Design review of a minibinder against an anti-sigma factor antagonist

The target is an anti-sigma factor antagonist from Streptosporangiaceae.

Target sequence: MPLFTVSSDVYDSVLVVHADGELDYGHAPVFRSEMTRVWEAGTPALVVIDVAGLTFCDSAGVAELIWSLQRSRALNTRLVLAGVHGTLERILAITGLRSAFEVSPTVEEAVQGTS

Starting binder sequence: NAVEEFEFAVSFWRLARRRARRYLRENPDLSPAERADDEELLRRVRRQLRRARRRLRRARRAARAA

Predicted starting complex, target first:
Amino acid sequence: MPLFTVSSDVYDSVLVVHADGELDYGHAPVFRSEMTRVWEAGTPALVVIDVAGLTFCDSAGVAELIWSLQRSRALNTRLVLAGVHGTLERILAITGLRSAFEVSPTVEEAVQGTS
Amino acid sequence: NAVEEFEFAVSFWRLARRRARRYLRENPDLSPAERADDEELLRRVRRQLRRARRRLRRARRAARAA
Repeated sequence: MPLFTVSSDVYDSVLVVHADGELDYGHAPVFRSEMTRVWEAGTPALVVIDVAGLTFCDSAGVAELIWSLQRSRALNTRLVLAGVHGTLERILAITGLRSAFEVSPTVEEAVQGTS
Repeated sequence: NAVEEFEFAVSFWRLARRRARRYLRENPDLSPAERADDEELLRRVRRQLRRARRRLRRARRAARAA
């Protein structure tokens, strides 16, 4: 089984990206490639990055989340992180980045909360 | 490039270390469980900073050799 996988679902104007496993220096390019691919395909009104399946995230992983936020702002797209927990939550809090992100407990709540 | 990525990593973990140390210093009344959790976070941050510094040195050497 791969240590990191990323997959995307698109419905209407919502893009959901599921990141599972270890988002770290070695796997950041896999995440970036998928995000680039889906954003080149269209400009959604909402992007939800589901991180509930992440078991590890280092500074490279956090940099990918920051890049995604900056990209969404440049495109006037709302970005929500779903399922922030564990070490990622603690690192975002201590570094002062938690407040920069809109966070939802689940993908379902993020999608339903768009109106 | 690799050098820039590892420079970011070093800056990121230095900030995290500074804030984790400050929090422990400013909160002497933490419960034993709370203190243990925060000390473990600081240990993890220190390991990541050491790793990032090693990677930066390697990337800088590789860039000069090319």

Every structure and binding outcome here is predicted by computation, not measured.

The first candidate is Arg44→Leu, and its predicted affinity improves. On the binder's second helix, Arg44 only grazes target Thr87, whereas leucine rests against both Thr87 and Phe56. Binder Gln48 also gains target Phe56, while binder Phe8 loses target Ala63. A compact nonpolar side chain probably suits this patch better than a long charged one. The candidate becomes the incumbent.

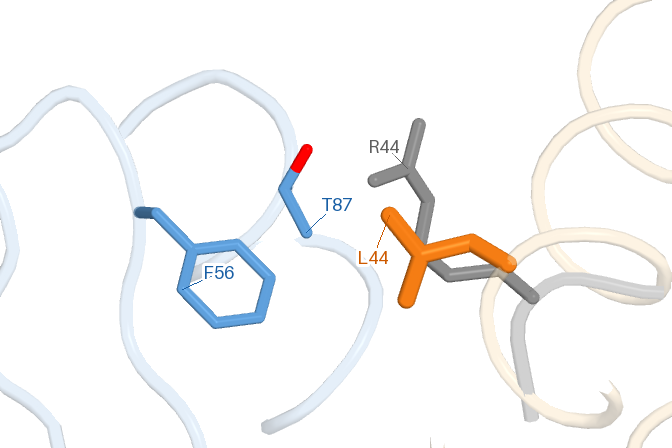
Arg44→Leu beside target Phe56 and Thr87, with the old side chain gray, the new one orange and target residues blue. Each close-up shows one of several predicted models, with close polar atoms joined by dashes; only those that persist from model to model count as bonds in the text.

Applied to the incumbent, Ala16→Leu strongly disfavors predicted binding. On the first helix, the alanine lightly touches target Ile94 and Thr95; with leucine, the binder has no reliable placement. The extra bulk may be hard to accommodate in this design, and Ala16 stays.

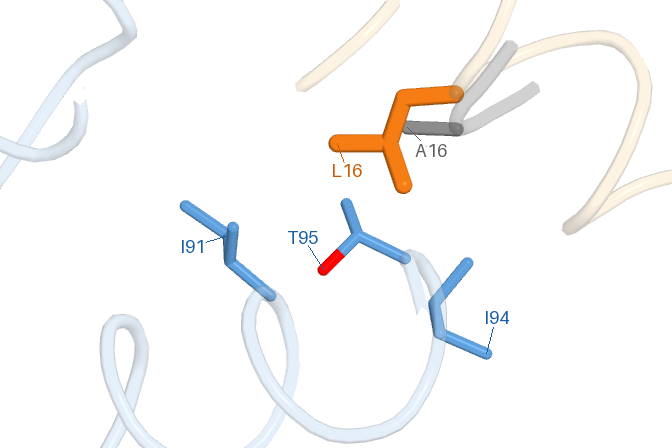
Ala16→Leu with target Ile91, Ile94 and Thr95.

In the modelling, Ala2→Leu/Phe6→Ile appears to compromise binding. Position 2 has no stable target contact with either residue, but isoleucine gives up the packing of Phe6 against target Tyr25. Binder Phe8 and Gln48 also lose target Ser59 and Phe56, respectively. The missing ring is a plausible cause, though this pair cannot separate the two first-helix mutations. Neither is kept.

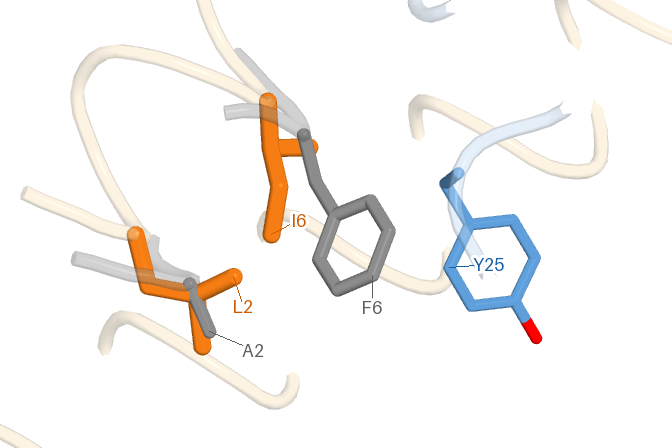
Ala2→Leu/Phe6→Ile with target Tyr25.

When it comes to Leu44→Phe, predicted binding gets worse. The ring meets the same target residues as leucine, Phe56 and Thr87. Binder Phe8 regains target Ala63, but binder Gln48 loses target Phe56, suggesting that the larger side chain shifts the surrounding fit. Leu44 remains.

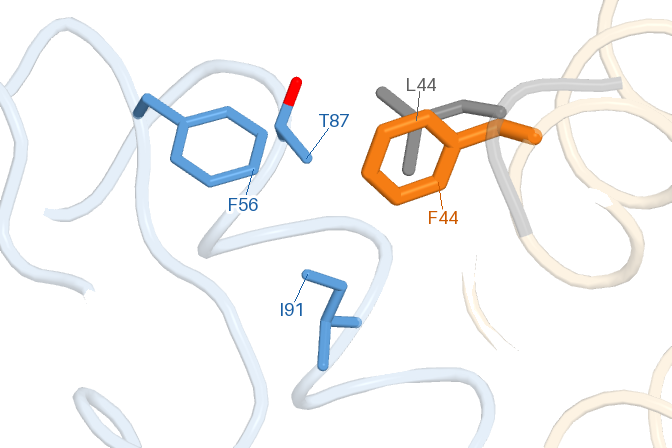
Leu44→Phe with target Phe56, Thr87 and Ile91.

Predicted affinity for Trp13→Gln is severely compromised. The tryptophan, on the first helix, lies against target Asp58 and Ile91, and the glutamine variant yields no dependable bound structure. A smaller, polar amide probably cannot replace the broad packing surface of the indole ring. Trp13 is retained.

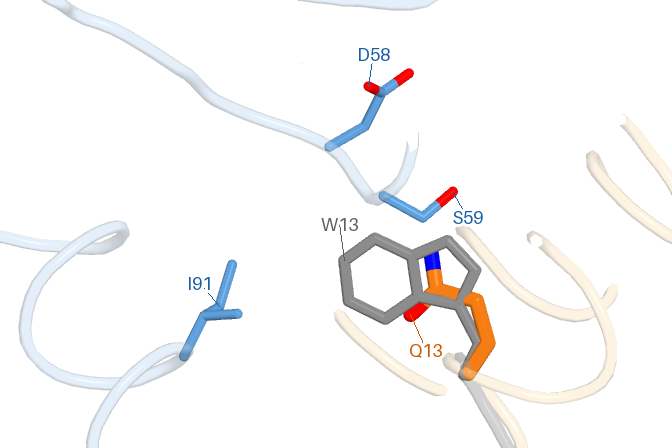
Trp13→Gln laid onto the earlier design's pose, with target Asp58, Ser59 and Ile91.

Applied to the incumbent, Glu5→Asp/Leu41→Phe favors predicted binding. On the first helix, Asp5 settles against target Tyr25, which glutamate only brushes. On the second, Phe41 keeps leucine's contact with target Arg90 and extends to Ile91 and Ile94. Covering those nonpolar side chains is an attractive explanation, but neither mutation is tested alone. Both pass into the new incumbent.

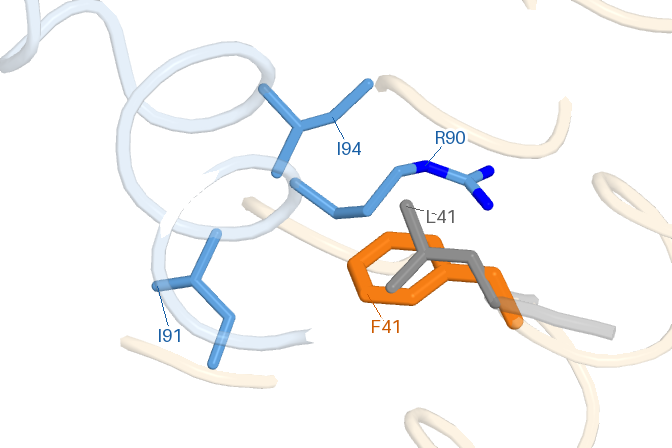
Leu41→Phe with target Arg90, Ile91 and Ile94.

By the computation, Phe6→Leu appears to compromise binding badly. Like isoleucine before it, leucine fails to hold the contact with target Tyr25, and here no second mutation clouds the result. Hydrophobicity alone seems insufficient; the reach or flat face of the ring probably matters. Phe6 stays.

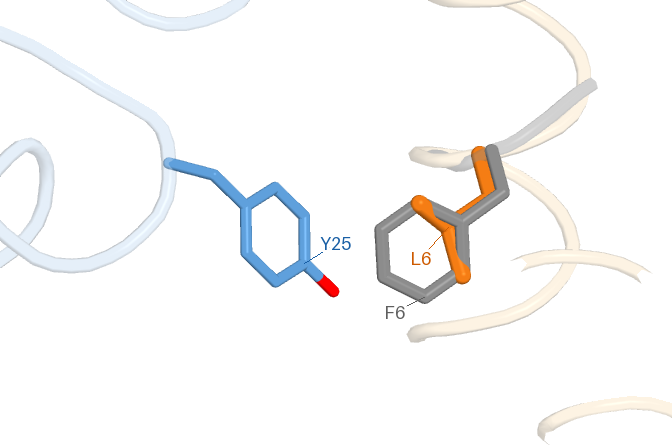
Phe6→Leu with target Tyr25.

With Gln48→Tyr, predicted binding gets much worse. The glutamine, on the second helix, skims target Phe56 and Asp58 in the incumbent, while the tyrosine variant cannot be placed with confidence. A rigid ring may fit poorly here, though there is no trustworthy structure to confirm it. The mutation is dropped.

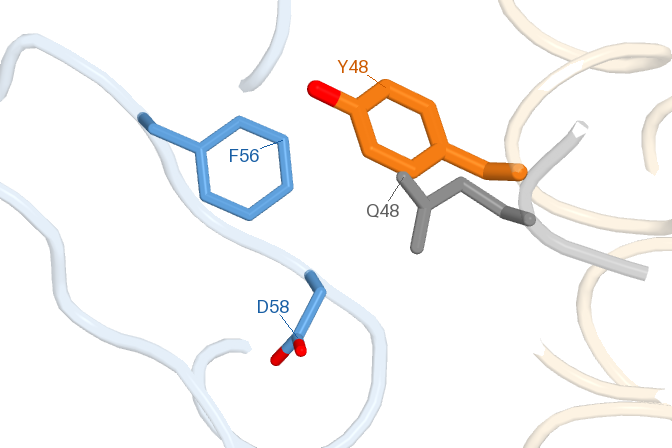
Gln48→Tyr with target Phe56 and Asp58.

Expected affinity for Phe41→Arg falls sharply. The ring's packing against target Arg90, Ile91 and Ile94 is gone, and the binder adopts a different pose. There Arg41 touches target Ala63 and forms a salt bridge with Glu64, but sits near the like charge of target Arg32. A positive side chain presumably suits the original site poorly, given its two isoleucines and an arginine. The incumbent keeps Phe41.

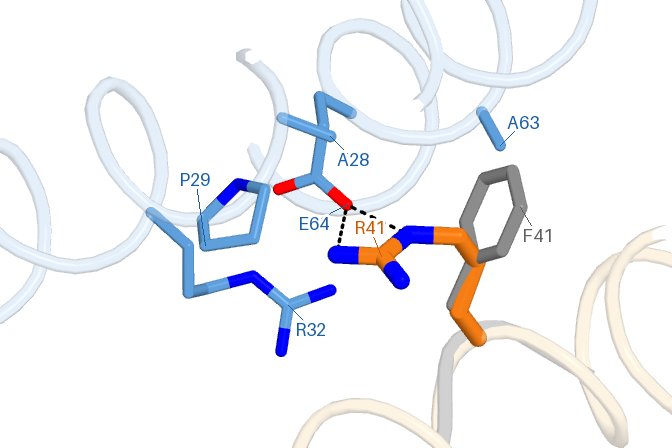
Phe41→Arg with the old binder laid onto the new pose, showing target Ala28, Pro29, Arg32, Ala63 and Glu64.

Introduced into the incumbent, Leu44→His heavily disfavors modelled binding. Both side chains make only light contact with target Phe56 and Thr87 in this background, and binder Asp5 even gains a hydrogen bond to target Tyr25. The contacts do not explain the loss, although histidine's polarity may contribute. It is not adopted.

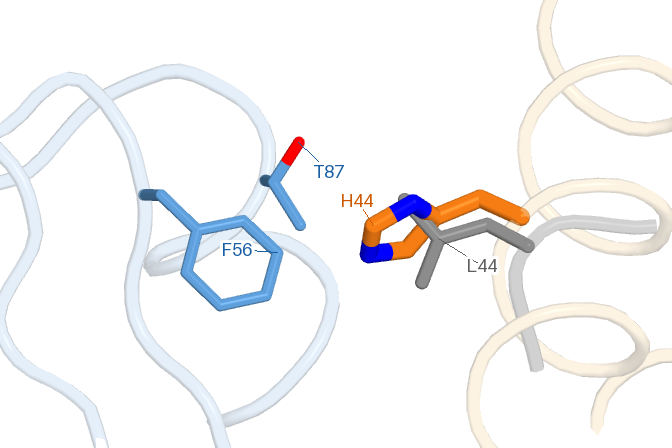
Leu44→His with target Phe56 and Thr87.

According to the prediction, Leu44→Ile appears to weaken binding greatly. Isoleucine retains a glancing contact with target Phe56 and loses the one with Thr87. That is a small difference for so large an effect; branching nearer the backbone may alter the fit or make the helix less favorable. Leucine stays again.

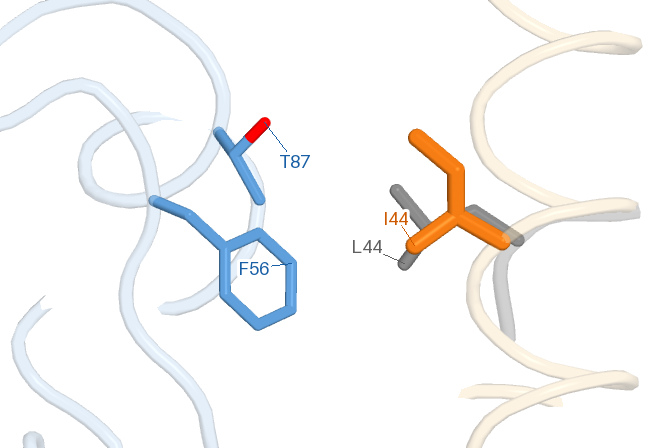
Leu44→Ile with target Phe56 and Thr87.

As for Ala20→Leu, predicted binding gets better. Alanine, on the first helix, scarcely reaches target Ile94, whereas leucine packs against it. The longer side chain likely buries more of this nonpolar surface. Leu20 joins the incumbent.

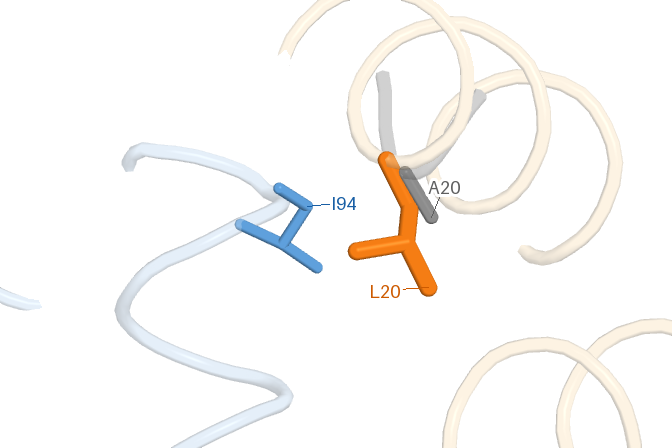
Ala20→Leu with target Ile94.

Computed affinity for Gln48→Trp is much reduced. Tryptophan trades glutamine's light touch on target Phe56 and Asp58 for fuller packing on Phe56 alone, and binder Asp37 gains a salt bridge to target Arg90. These gains leave the decline unexplained, but together with tyrosine the result suggests that large aromatics do not suit this position. Gln48 remains.

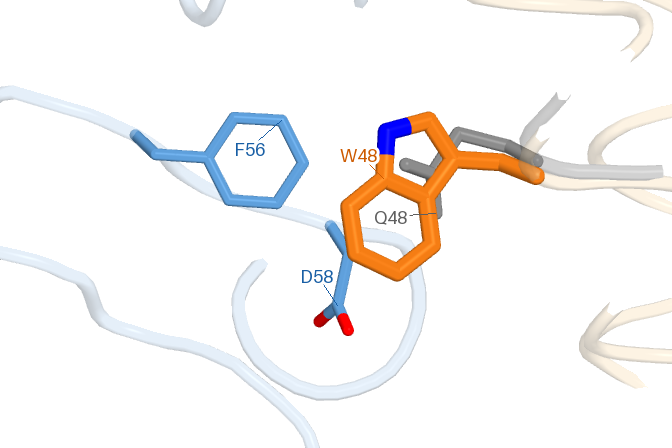
Gln48→Trp with target Phe56 and Asp58.

Applied to the present incumbent, Ala16→Leu is predicted to be roughly binding-neutral. Alanine grazes target Ile94, while leucine lies against Ile91. Binder Phe12 exchanges target Thr95 for Asp58, and binder Trp13 and Leu20 lose target Ile91 and Ile94, respectively. Leucine therefore can fit in this background, apparently at its neighbors' expense. Which intervening mutation accounts for the difference from its earlier showing is unknown. Ala16 is kept.

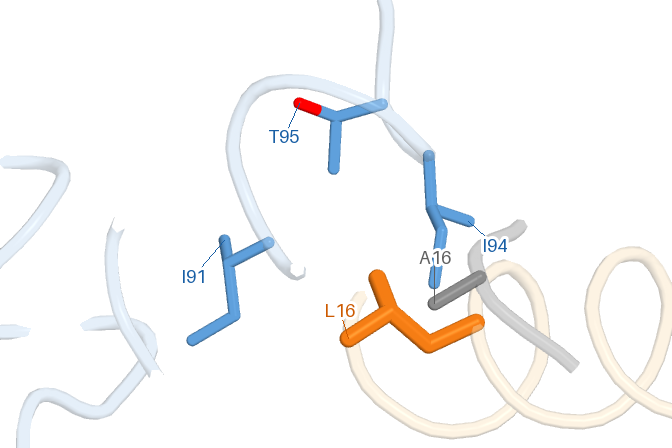
Ala16→Leu with target Ile91, Ile94 and Thr95.

In the modelling, Arg46→Glu appears to be neutral. Neither residue at this second-helix position engages the target consistently, which probably explains why reversing the charge matters so little. The incumbent is unchanged.

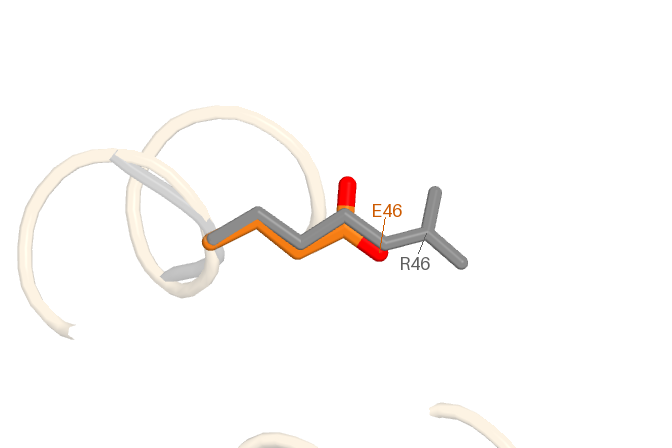
Arg46→Glu, with no target residue close enough to be drawn.

When it comes to Ala52→Val, predicted binding gets worse. Neither side chain has a lasting target contact, though binder Asp5 loses its packing against target Tyr25. The effect may be indirect, since valine is bulkier and less favorable in a helix than alanine. The second helix keeps Ala52.

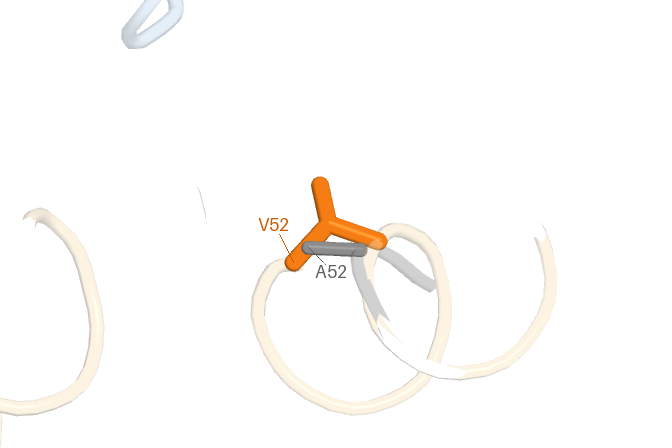
Ala52→Val, with no target residue near enough to be shown.

Predicted affinity for Ala9→Gly is essentially unaltered. Both residues just brush target Ser59 from the first helix. Binder Trp13 gains target Ser59, and binder Arg55 gains target Tyr25 as binder Asp5 loses it. These shifts may offset one another, and Ala9 stays.

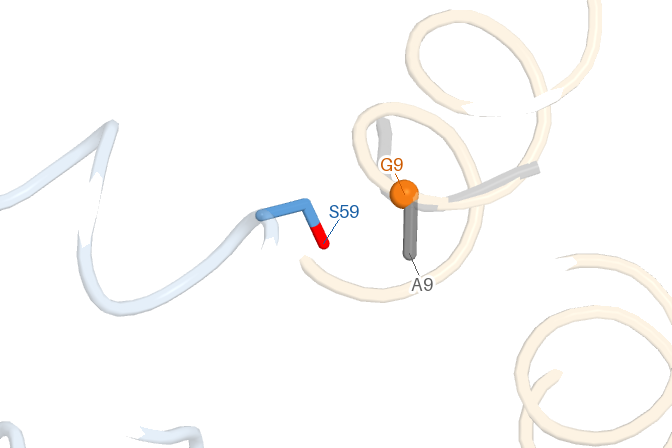
Ala9→Gly with target Ser59.

The best design overall carries Glu5→Asp/Ala20→Leu/Leu41→Phe/Arg44→Leu. It is predicted to bind far better than the starting binder, and its interface is modelled with confidence.

Final binder sequence: NAVEDFEFAVSFWRLARRRLRRYLRENPDLSPAERADDEEFLRLVRRQLRRARRRLRRARRAARAA

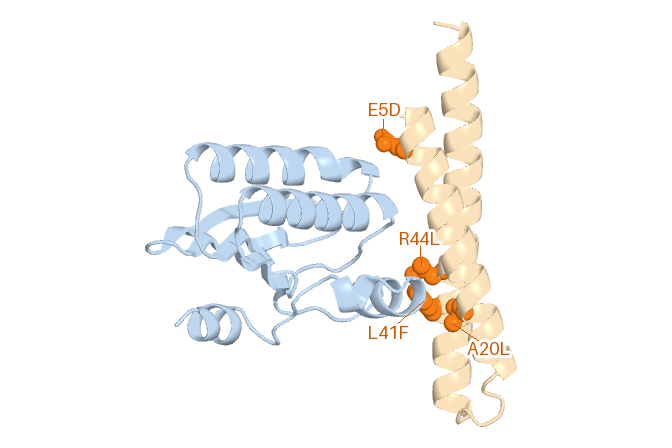
The whole final complex, with the target pale blue, the binder pale orange and the side chains that differ from the start as orange spheres.

The predictions favor a binder that covers target Ile91, Ile94 and Thr95 with nonpolar side chains from both helices. Binder Trp13 spans target Asp58 and Ile91, binder Leu20 meets target Ile94, and binder Phe41 lies across target Arg90, Ile91 and Ile94. Large aromatics are the favored choice at 13 and 41, and leucine beats alanine at 20. Elsewhere, the predictions prefer an aromatic ring at binder position 6 against target Tyr25, and specifically leucine, of the residues tried, at 44 against target Phe56. Binder Asp5 also meets Tyr25, though its separate value is unknown.

Several other contacts are present but untested by mutation. Binder Phe8 rests on target Ser59, and binder Phe12 on target Ser59, Val62, Ile91 and Thr95. Binder Arg19 hydrogen-bonds to the target backbone at Ile94 and Thr95, while target Arg90 makes a backbone hydrogen bond with binder Asp37 and a salt bridge with binder Asp38.

On the binder, the predictions argue against aliphatic replacements at 6, glutamine at 13, arginine at 41, large aromatics at 48 and valine at 52. Alanine is the safer choice at 16, where leucine is neutral at best. Added bulk is favored only where it fits, and even a swap as conservative as leucine to isoleucine at 44 can carry a large predicted cost.